The target is the bacterial ATP-dependent Clp protease adapter protein ClpS.

Target sequence: MSEWQQDPQHDFESHVEEDLQEPPMYKVLLHNDDYTTMDFVVEILQRVFNKSHSEAVRIMLNVHHNGIGVCGIYPAEVAETKVAMVHHLARQNGYPLRCSMEEA

Starting nanobody, numbered sequentially along the chain: QVQLQESGGGLVQPGGSLRLSCTASESISNLFNMGWYRQISGKERELVARIFSITGSTDYSDSVKGRFTITRDNTKNTVYLQMNSLKRGDTAVYYCNALKIRGDTVEDIWGQGTQVTVSS

In silico complex, binder last:
């Protein structure tokens, strides 16, 4: 028998609705510097962020001209992985390229 | 697992030339980059040249610019280092290197090395 009694715990229903919320998303950003080549940035954008060539060039130009460029928007764990991968690839190739993440 | 096989090392007189080859066990278009490093006896391993897979862009150390040329042949999964105007200071073990993105990690792959000796 289901309970004919009303459950006065609004917190339960509120918690259920909160469980359906989308997870926080994060922008992943590349930062300009004077040493990382434009071609390396394009390589990163295509290999790590799966951008088409034209999209990668556009983002690279944003980084070069505006100081930062948005590479994509991901859940926290994916964004963290992308940041780590960029830093690994950059350092292995002798570039100081900086990648960061912030809540979107 | 990606394997790299170097060949082409040897003994050469100053002013001479050698061509190194490095063949990958899979398509080199799937690698992030390939390149050559060298270790001169008593020194740390240093970049010589590299080529990026998508852009085809190349980098050279200052010590080899104008004398060495890196090229690739995607149909043979092979990268070449043409070494011209060789000097005694180029004597080293030369290592082929590749970077590969494997899922969410980066794999750093090295050949076994090939000796280049510049001596009269």
């Amino acid at each position: 028998m289901s309970e004919w009694q009303q459950d006065p715990q609004h917190d339960f229903e509120s918690h259920v609705e909160e469980d359906l919320q989308e997870p926080p998303m994060y922008k992943v950003l590349l930062h300009n510097d004077d040493y990382t080549t434009m071609d390396f940035v394009v390589e990163i954008l295509q290999r790590v962020f799966n951008k088409s060539h034209s999209e990668a060039v556009r983002i690279m130009l944003n980084v070069h001209h505006n100081g930062i460029g948005v590479c994509g928007i991901y859940p926290a764990e994916v964004a963290e992985t992308k940041v780590a991968m960029v830093h690994h690839l950059a350092r292995q190739n002798g570039y100081p390229l900086r990648c960061s993440m912030e809540e979107a | 697992q990606v394997q790299l096989q170097e060949s082409g090392g040897g003994l050469v007189q100053p002013g001479g030339s050698l061509r190194l080859s490095c063949t990958a066990s899979e398509s080199i278009s799937n690698l992030f980059n390939m390149g050559w490093y060298r270790q001169i006896s008593g020194k740390e391993r240093e970049l010589v040249a590299r080529i990026f897979s998508i852009t085809g862009s190349t980098d050279y150390s200052d010590s080899v610019k104008g004398r060495f040329t890196i090229t690739r042949d995607n149909t043979k999964n092979t990268v070449y280092l043409q070494m011209n105007s060789l000097k005694r200071g180029d004597t080293a073990v030369y290592y082929c290197n590749a970077l590969k993105i494997r899922g969410d990690t980066v794999e750093d792959i090295w050949g076994q090395g090939t000796q280049v000796t510049v001596s009269s």

All structures and binding outcomes described here are computed predictions, not measurements.

In round 1, S29A+L31Q scores far below the starting design. In the starting complex, S29 and L31 of the binder's CDR1 loop form backbone hydrogen bonds to target R47. The variant cannot be placed reliably on the target, so its contacts are unknown. Backbone bonds need no particular side chain, and the old contacts therefore do not explain the loss. The starting design remains the incumbent.

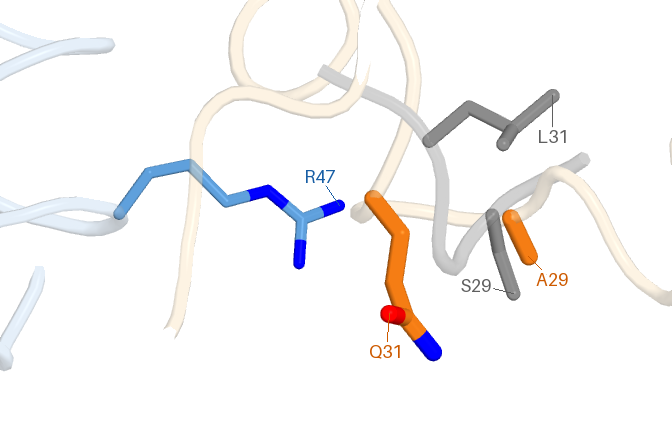
S29A+L31Q is overlaid on the earlier pose near target R47, with old side chains in gray, new ones in orange and the target in blue. The close-ups each come from a single predicted structure, whose polar contacts are dashed; the text goes by what most predictions agree on, which may be fewer bonds.

Round 2 tries F52L+I101R, and predicted affinity falls sharply. Binder F52, in CDR2, rests against target F40, E43 and N93, while I101, in CDR3, lies against target R47, M85 and L89. No dependable binding mode emerges for the variant. An arginine at 101 would bring positive charge next to the target's own arginine and two hydrophobic side chains, a plausible penalty, although this round does not separate the two swaps.

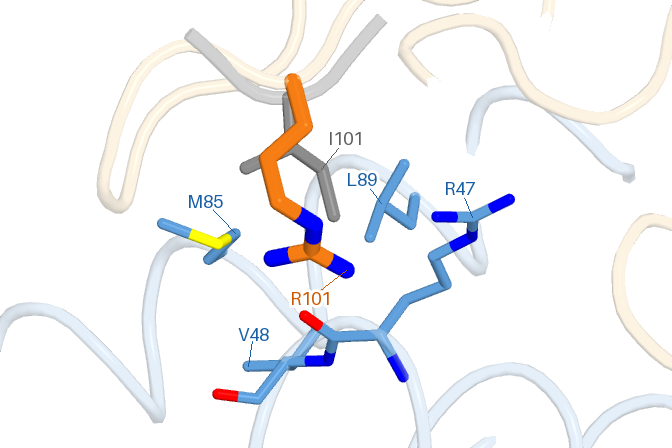
I101R is overlaid on the earlier pose, beside target R47, V48, M85 and L89.

With I101L alone, in round 3, the design is predicted to bind much worse. Its placement is too uncertain to show whether leucine keeps the isoleucine's contacts with target R47, M85 and L89. The two side chains match in size and hydrophobicity but branch at different carbons, which suggests that shape matters here, at least among the incumbent's present neighboring residues.

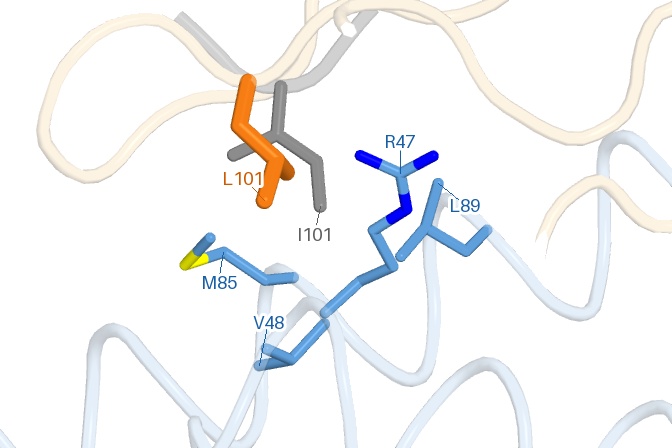
I101L is shown with target R47, V48, M85 and L89.

The round 4 swap, I54G, scores far below the incumbent. Binder I54, in CDR2, makes a backbone hydrogen bond to target E43 and lies along E43, Q46 and R47 on a target helix. The glycine variant has no trustworthy modelled position. Removing the side chain probably gives up that packing and may also loosen the loop that presents the backbone bond.

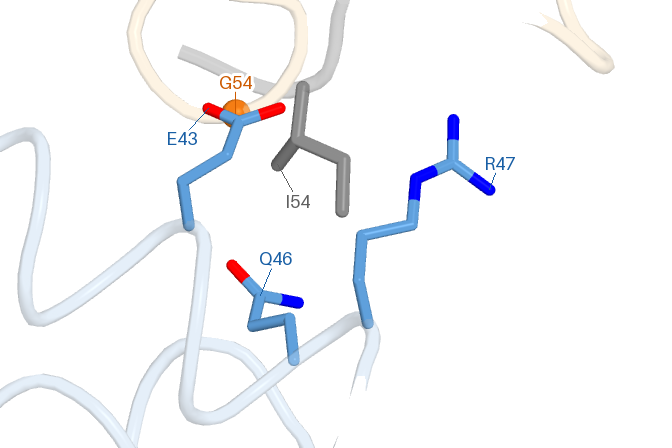
I54G is superimposed on the earlier pose, next to target E43, Q46 and R47.

Round 5 introduces R50D+D104A, and predicted affinity falls steeply. In the incumbent, R50 of CDR2 hydrogen-bonds to the backbone and side chain of target N93, and D104 of CDR3 touches target T81. The variant's contacts cannot be assigned with confidence. A short, acidic aspartate is unlikely to reproduce the arginine's bonds, and alanine offers T81 less surface, but the share of each swap is unknown.

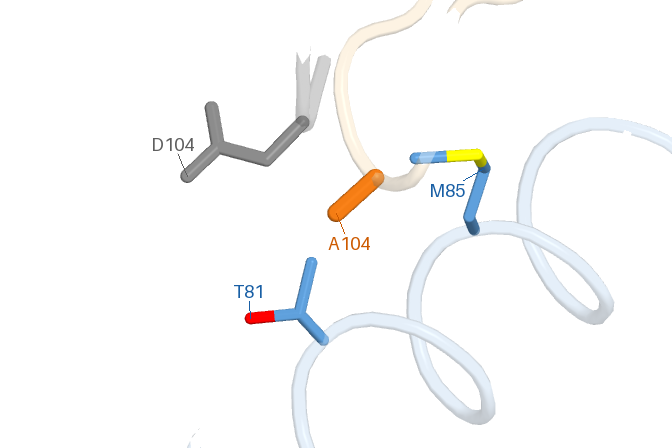
D104A is laid onto the earlier pose, with target T81 and M85.

In round 6, L31Y scores about level with the incumbent and is not kept. Tyrosine makes the same backbone hydrogen bond to target R47 as leucine and adds no contact. This CDR1 position appears to engage the target through its main chain, which would explain why a larger ring makes little difference.

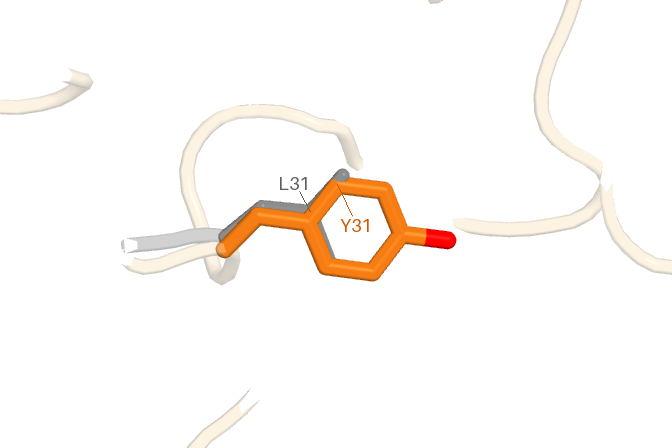
L31Y is shown with no target residue near enough to be drawn.

Round 7 combines T55S+L99Q, which is predicted to bind better. In CDR2, serine keeps the threonine's backbone and side-chain hydrogen bonds to target E43 and its contact with D39, giving up only the contact with V42. In CDR3, L99 merely grazes target L89, Q92 and N93, whereas Q99 hydrogen-bonds to N93. Pairing one amide with another is a plausible source of the gain, though neither swap is tested alone. Both pass into the new incumbent.

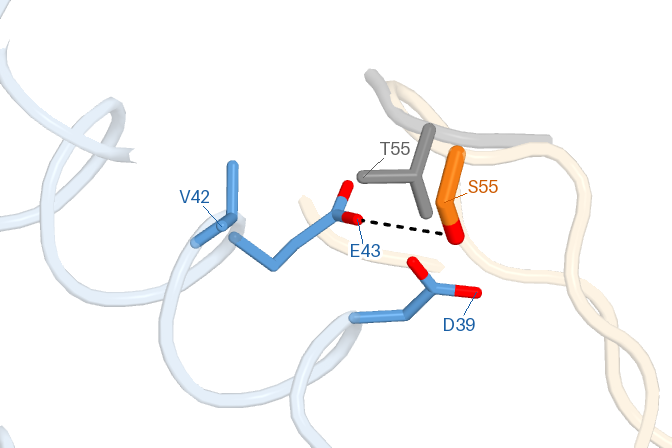
T55S is shown beside target D39, V42 and E43.

Predicted affinity falls a long way with D104M+V106F in round 8. These CDR3 positions face one target helix, with binder D104 against T81 and binder V106 against H88 and L89. The variant settles into no reliable pose. Both replacements are bulkier and may crowd the helix, but either could be responsible.

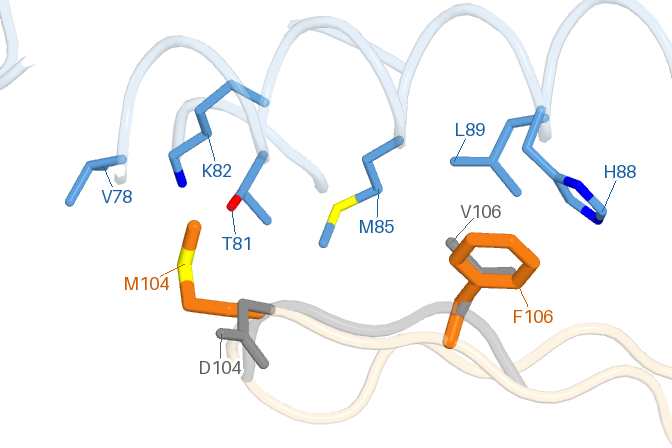
D104M+V106F is shown with target V78, T81, K82, M85, H88 and L89.

Round 9 tests S29L+I101L, which scores far below the incumbent. Before the swaps, binder S29 has its backbone bond to target R47, and binder I101 sits among target R47, V48, M85 and L89. Afterward, the binding geometry is uncertain. The result resembles that of I101L alone in round 3, so it says little about S29L.

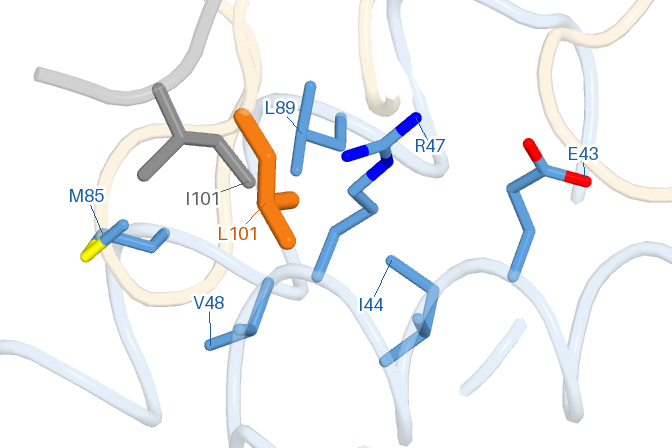
I101L is overlaid on the earlier pose, among target E43, I44, R47, V48, M85 and L89.

In round 10, L31T+F52W+I54L is predicted to bind worse. Binder T31 and L54 keep the contacts of the residues they replace. W52 still meets target F40 and N93 but exchanges E43 for Y95. Nearby, binder S53 loses its hydrogen bonds to target E43 and R47, and binder S55 loses contact with target D39, while binder N30 gains a backbone bond to R47. The larger indole may shift CDR2 against the helix, although the three swaps cannot be judged separately.

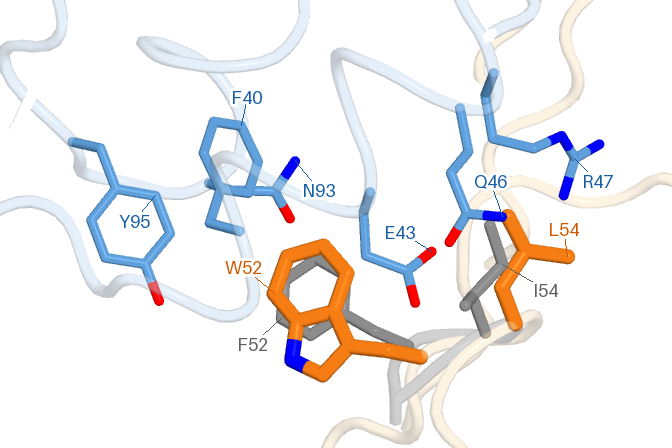
F52W+I54L is shown with target F40, E43, Q46, R47, N93 and Y95.

Round 11 applies F52L alone, and predicted affinity rises. Leucine keeps the contacts with target F40 and E43, leaves N93 and reaches D39. Elsewhere, binder framework residue Y37 now touches target Q92 and hydrogen-bonds to its backbone, and binder L47 meets target N93. In exchange, binder R50 loses its bonds to N93, and binder S55 its contact with D39. The smaller hydrophobic side chain seems to let the framework settle closer to the target. The result also points to I101R as the likelier liability in round 2, though the background differs. F52L joins the incumbent.

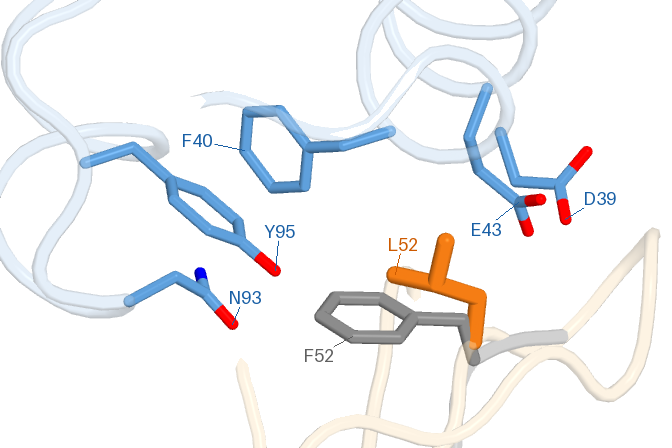
F52L is shown among target D39, F40, E43, N93 and Y95.

V106D, in round 12, scores far below the new incumbent. The binder's valine lies against target M85, H88 and L89. Aspartate keeps M85 and H88, even hydrogen-bonding to the histidine, but loses L89. Binder I101 also parts from target L89, binder D108 from target H88 and binder L47 from target N93, although binder R50 regains a bond to N93. The new hydrogen bonds apparently cannot repay the cost of setting a charge on a largely hydrophobic patch and disturbing the packing around it.

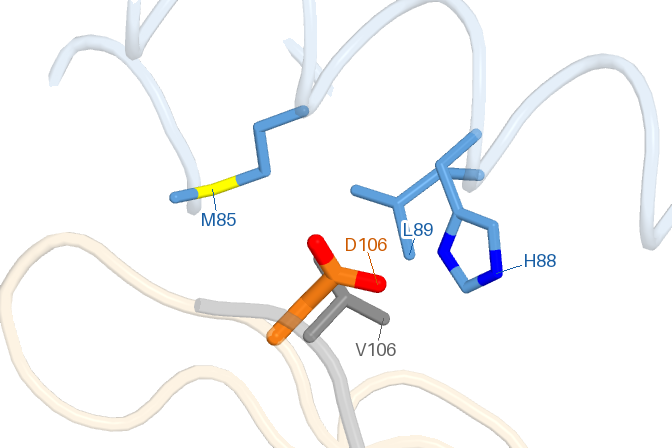
V106D is shown against target M85, H88 and L89.

Round 13 brings G103V, and predicted affinity is essentially unchanged. Like glycine, valine at this CDR3 position only brushes target M85. Binder I101 loses contact with M85 and binder D104 with target T81, at no evident net cost. The added side chain seems to find little to grip, and the incumbent stands.

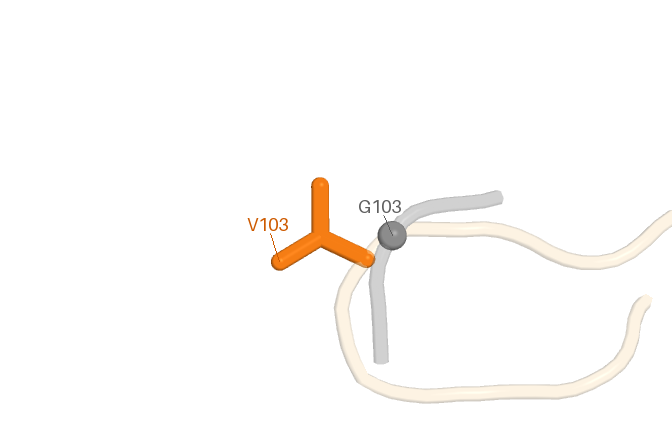
G103V is shown with no target residue within drawing distance.

In round 14, L31F+R50L+N97Y is predicted to bind about as well as the incumbent. Binder F31 preserves the backbone bond to target R47. Binder R50, which by now hydrogen-bonds to target T37 and Y95, gives way to a leucine resting on N93. In CDR3, Y97 makes fuller contact with target Q92 than N97 does. New packing may offset the lost polar bonds, or those bonds may contribute little. Arginine at 50 is dispensable in this combination, but none of the swaps is carried forward.

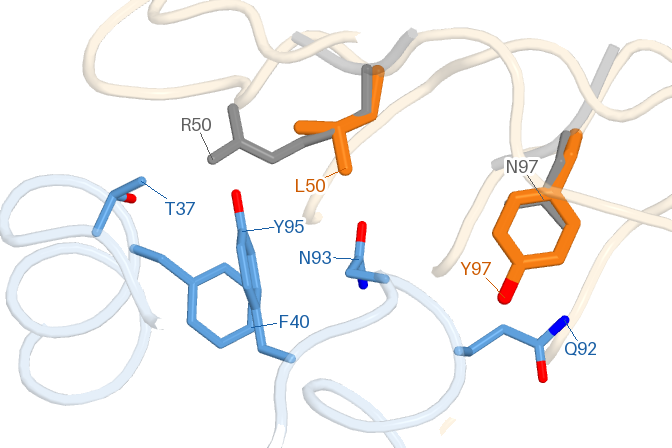
R50L+N97Y is shown with target T37, F40, Q92, N93 and Y95.

With F32D in round 15, predicted affinity falls heavily. Binder F32, in CDR1, bridges two target helices, touching F40, E43, I44 and R47 on one and L89 on the other. The aspartate variant yields no credible docked arrangement. The swap likely empties a central hydrophobic site while placing a negative charge near target E43.

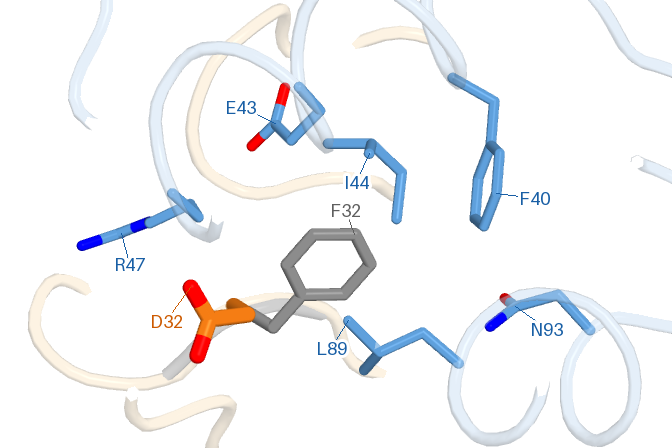
F32D is laid onto the earlier pose, amid target F40, E43, I44, R47, L89 and N93.

Round 16 tests N33L+I101L+D108V, which scores above the incumbent and replaces it. In CDR1, L33 gives up the asparagine's hydrogen bond to target N93 and only skims that residue. Binder L101 retains target R47, M85 and L89 and adds V48. In CDR3, V108 rests on target Q92, whereas D108 touches and hydrogen-bonds to H88. Binder R50 recovers its bond to the backbone of N93, and binder Y37 and L47 lose their contacts with Q92 and N93. No single swap can take the credit. Given rounds 3 and 9, the value of leucine at 101 appears to depend on the surrounding sequence, and the contacts do not reveal which change accommodates it.

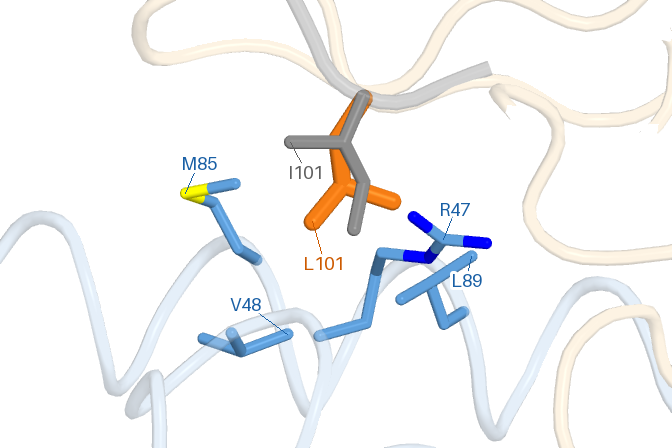
I101L is shown beside target R47, V48, M85 and L89.

The best design overall is that of round 16, carrying N33L+F52L+T55S+L99Q+I101L+D108V. It is predicted to bind far better than the starting nanobody, and its interface is modelled with confidence.

Final sequence: QVQLQESGGGLVQPGGSLRLSCTASESISNLFLMGWYRQISGKERELVARILSISGSTDYSDSVKGRFTITRDNTKNTVYLQMNSLKRGDTAVYYCNAQKLRGDTVEVIWGQGTQVTVSS

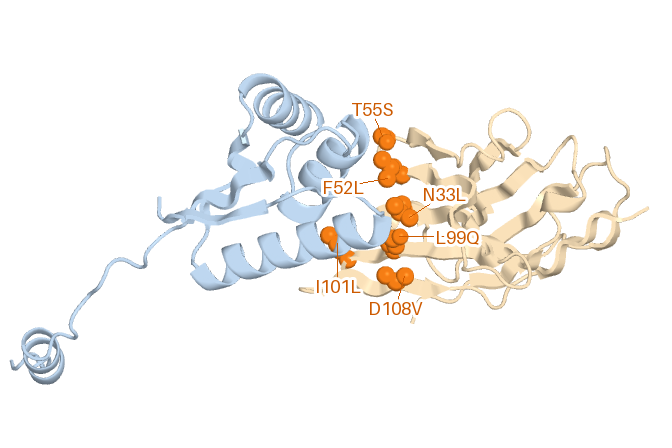
The whole final complex is shown with the target in pale blue, the binder in pale orange and the side chains that differ from the start as orange spheres.

The predictions favor a binder that covers the hydrophobic surface of two ClpS helices and hydrogen-bonds along its edges. At the center, they favor phenylalanine at binder position 32, against target F40, I44 and L89, an aliphatic residue at 101, against R47, V48, M85 and L89, and a compact valine at 106, against M85, H88 and L89. In CDR2, they prefer leucine to phenylalanine at 52 and a hydrophobic side chain to glycine at 54. Around this core, the best design bonds to target R47 through the backbone of binder positions 29 and 31, to E43 through positions 53 to 55, to D39 through S57, and to N93 through R50 and Q99. Aromatic residues at 31 and valine at 103 are tolerated without evident gain.

The predictions argue against charge at binder positions 32 and 106, and probably at 101. They also disfavor combinations containing aspartate at 50, tryptophan at 52, added bulk at 104 and 106, or a replacement for S29, although none of those swaps is isolated. The choice between isoleucine and leucine at 101 is best made together with the rest of the interface, since the same swap appears in both much worse and better predicted binders.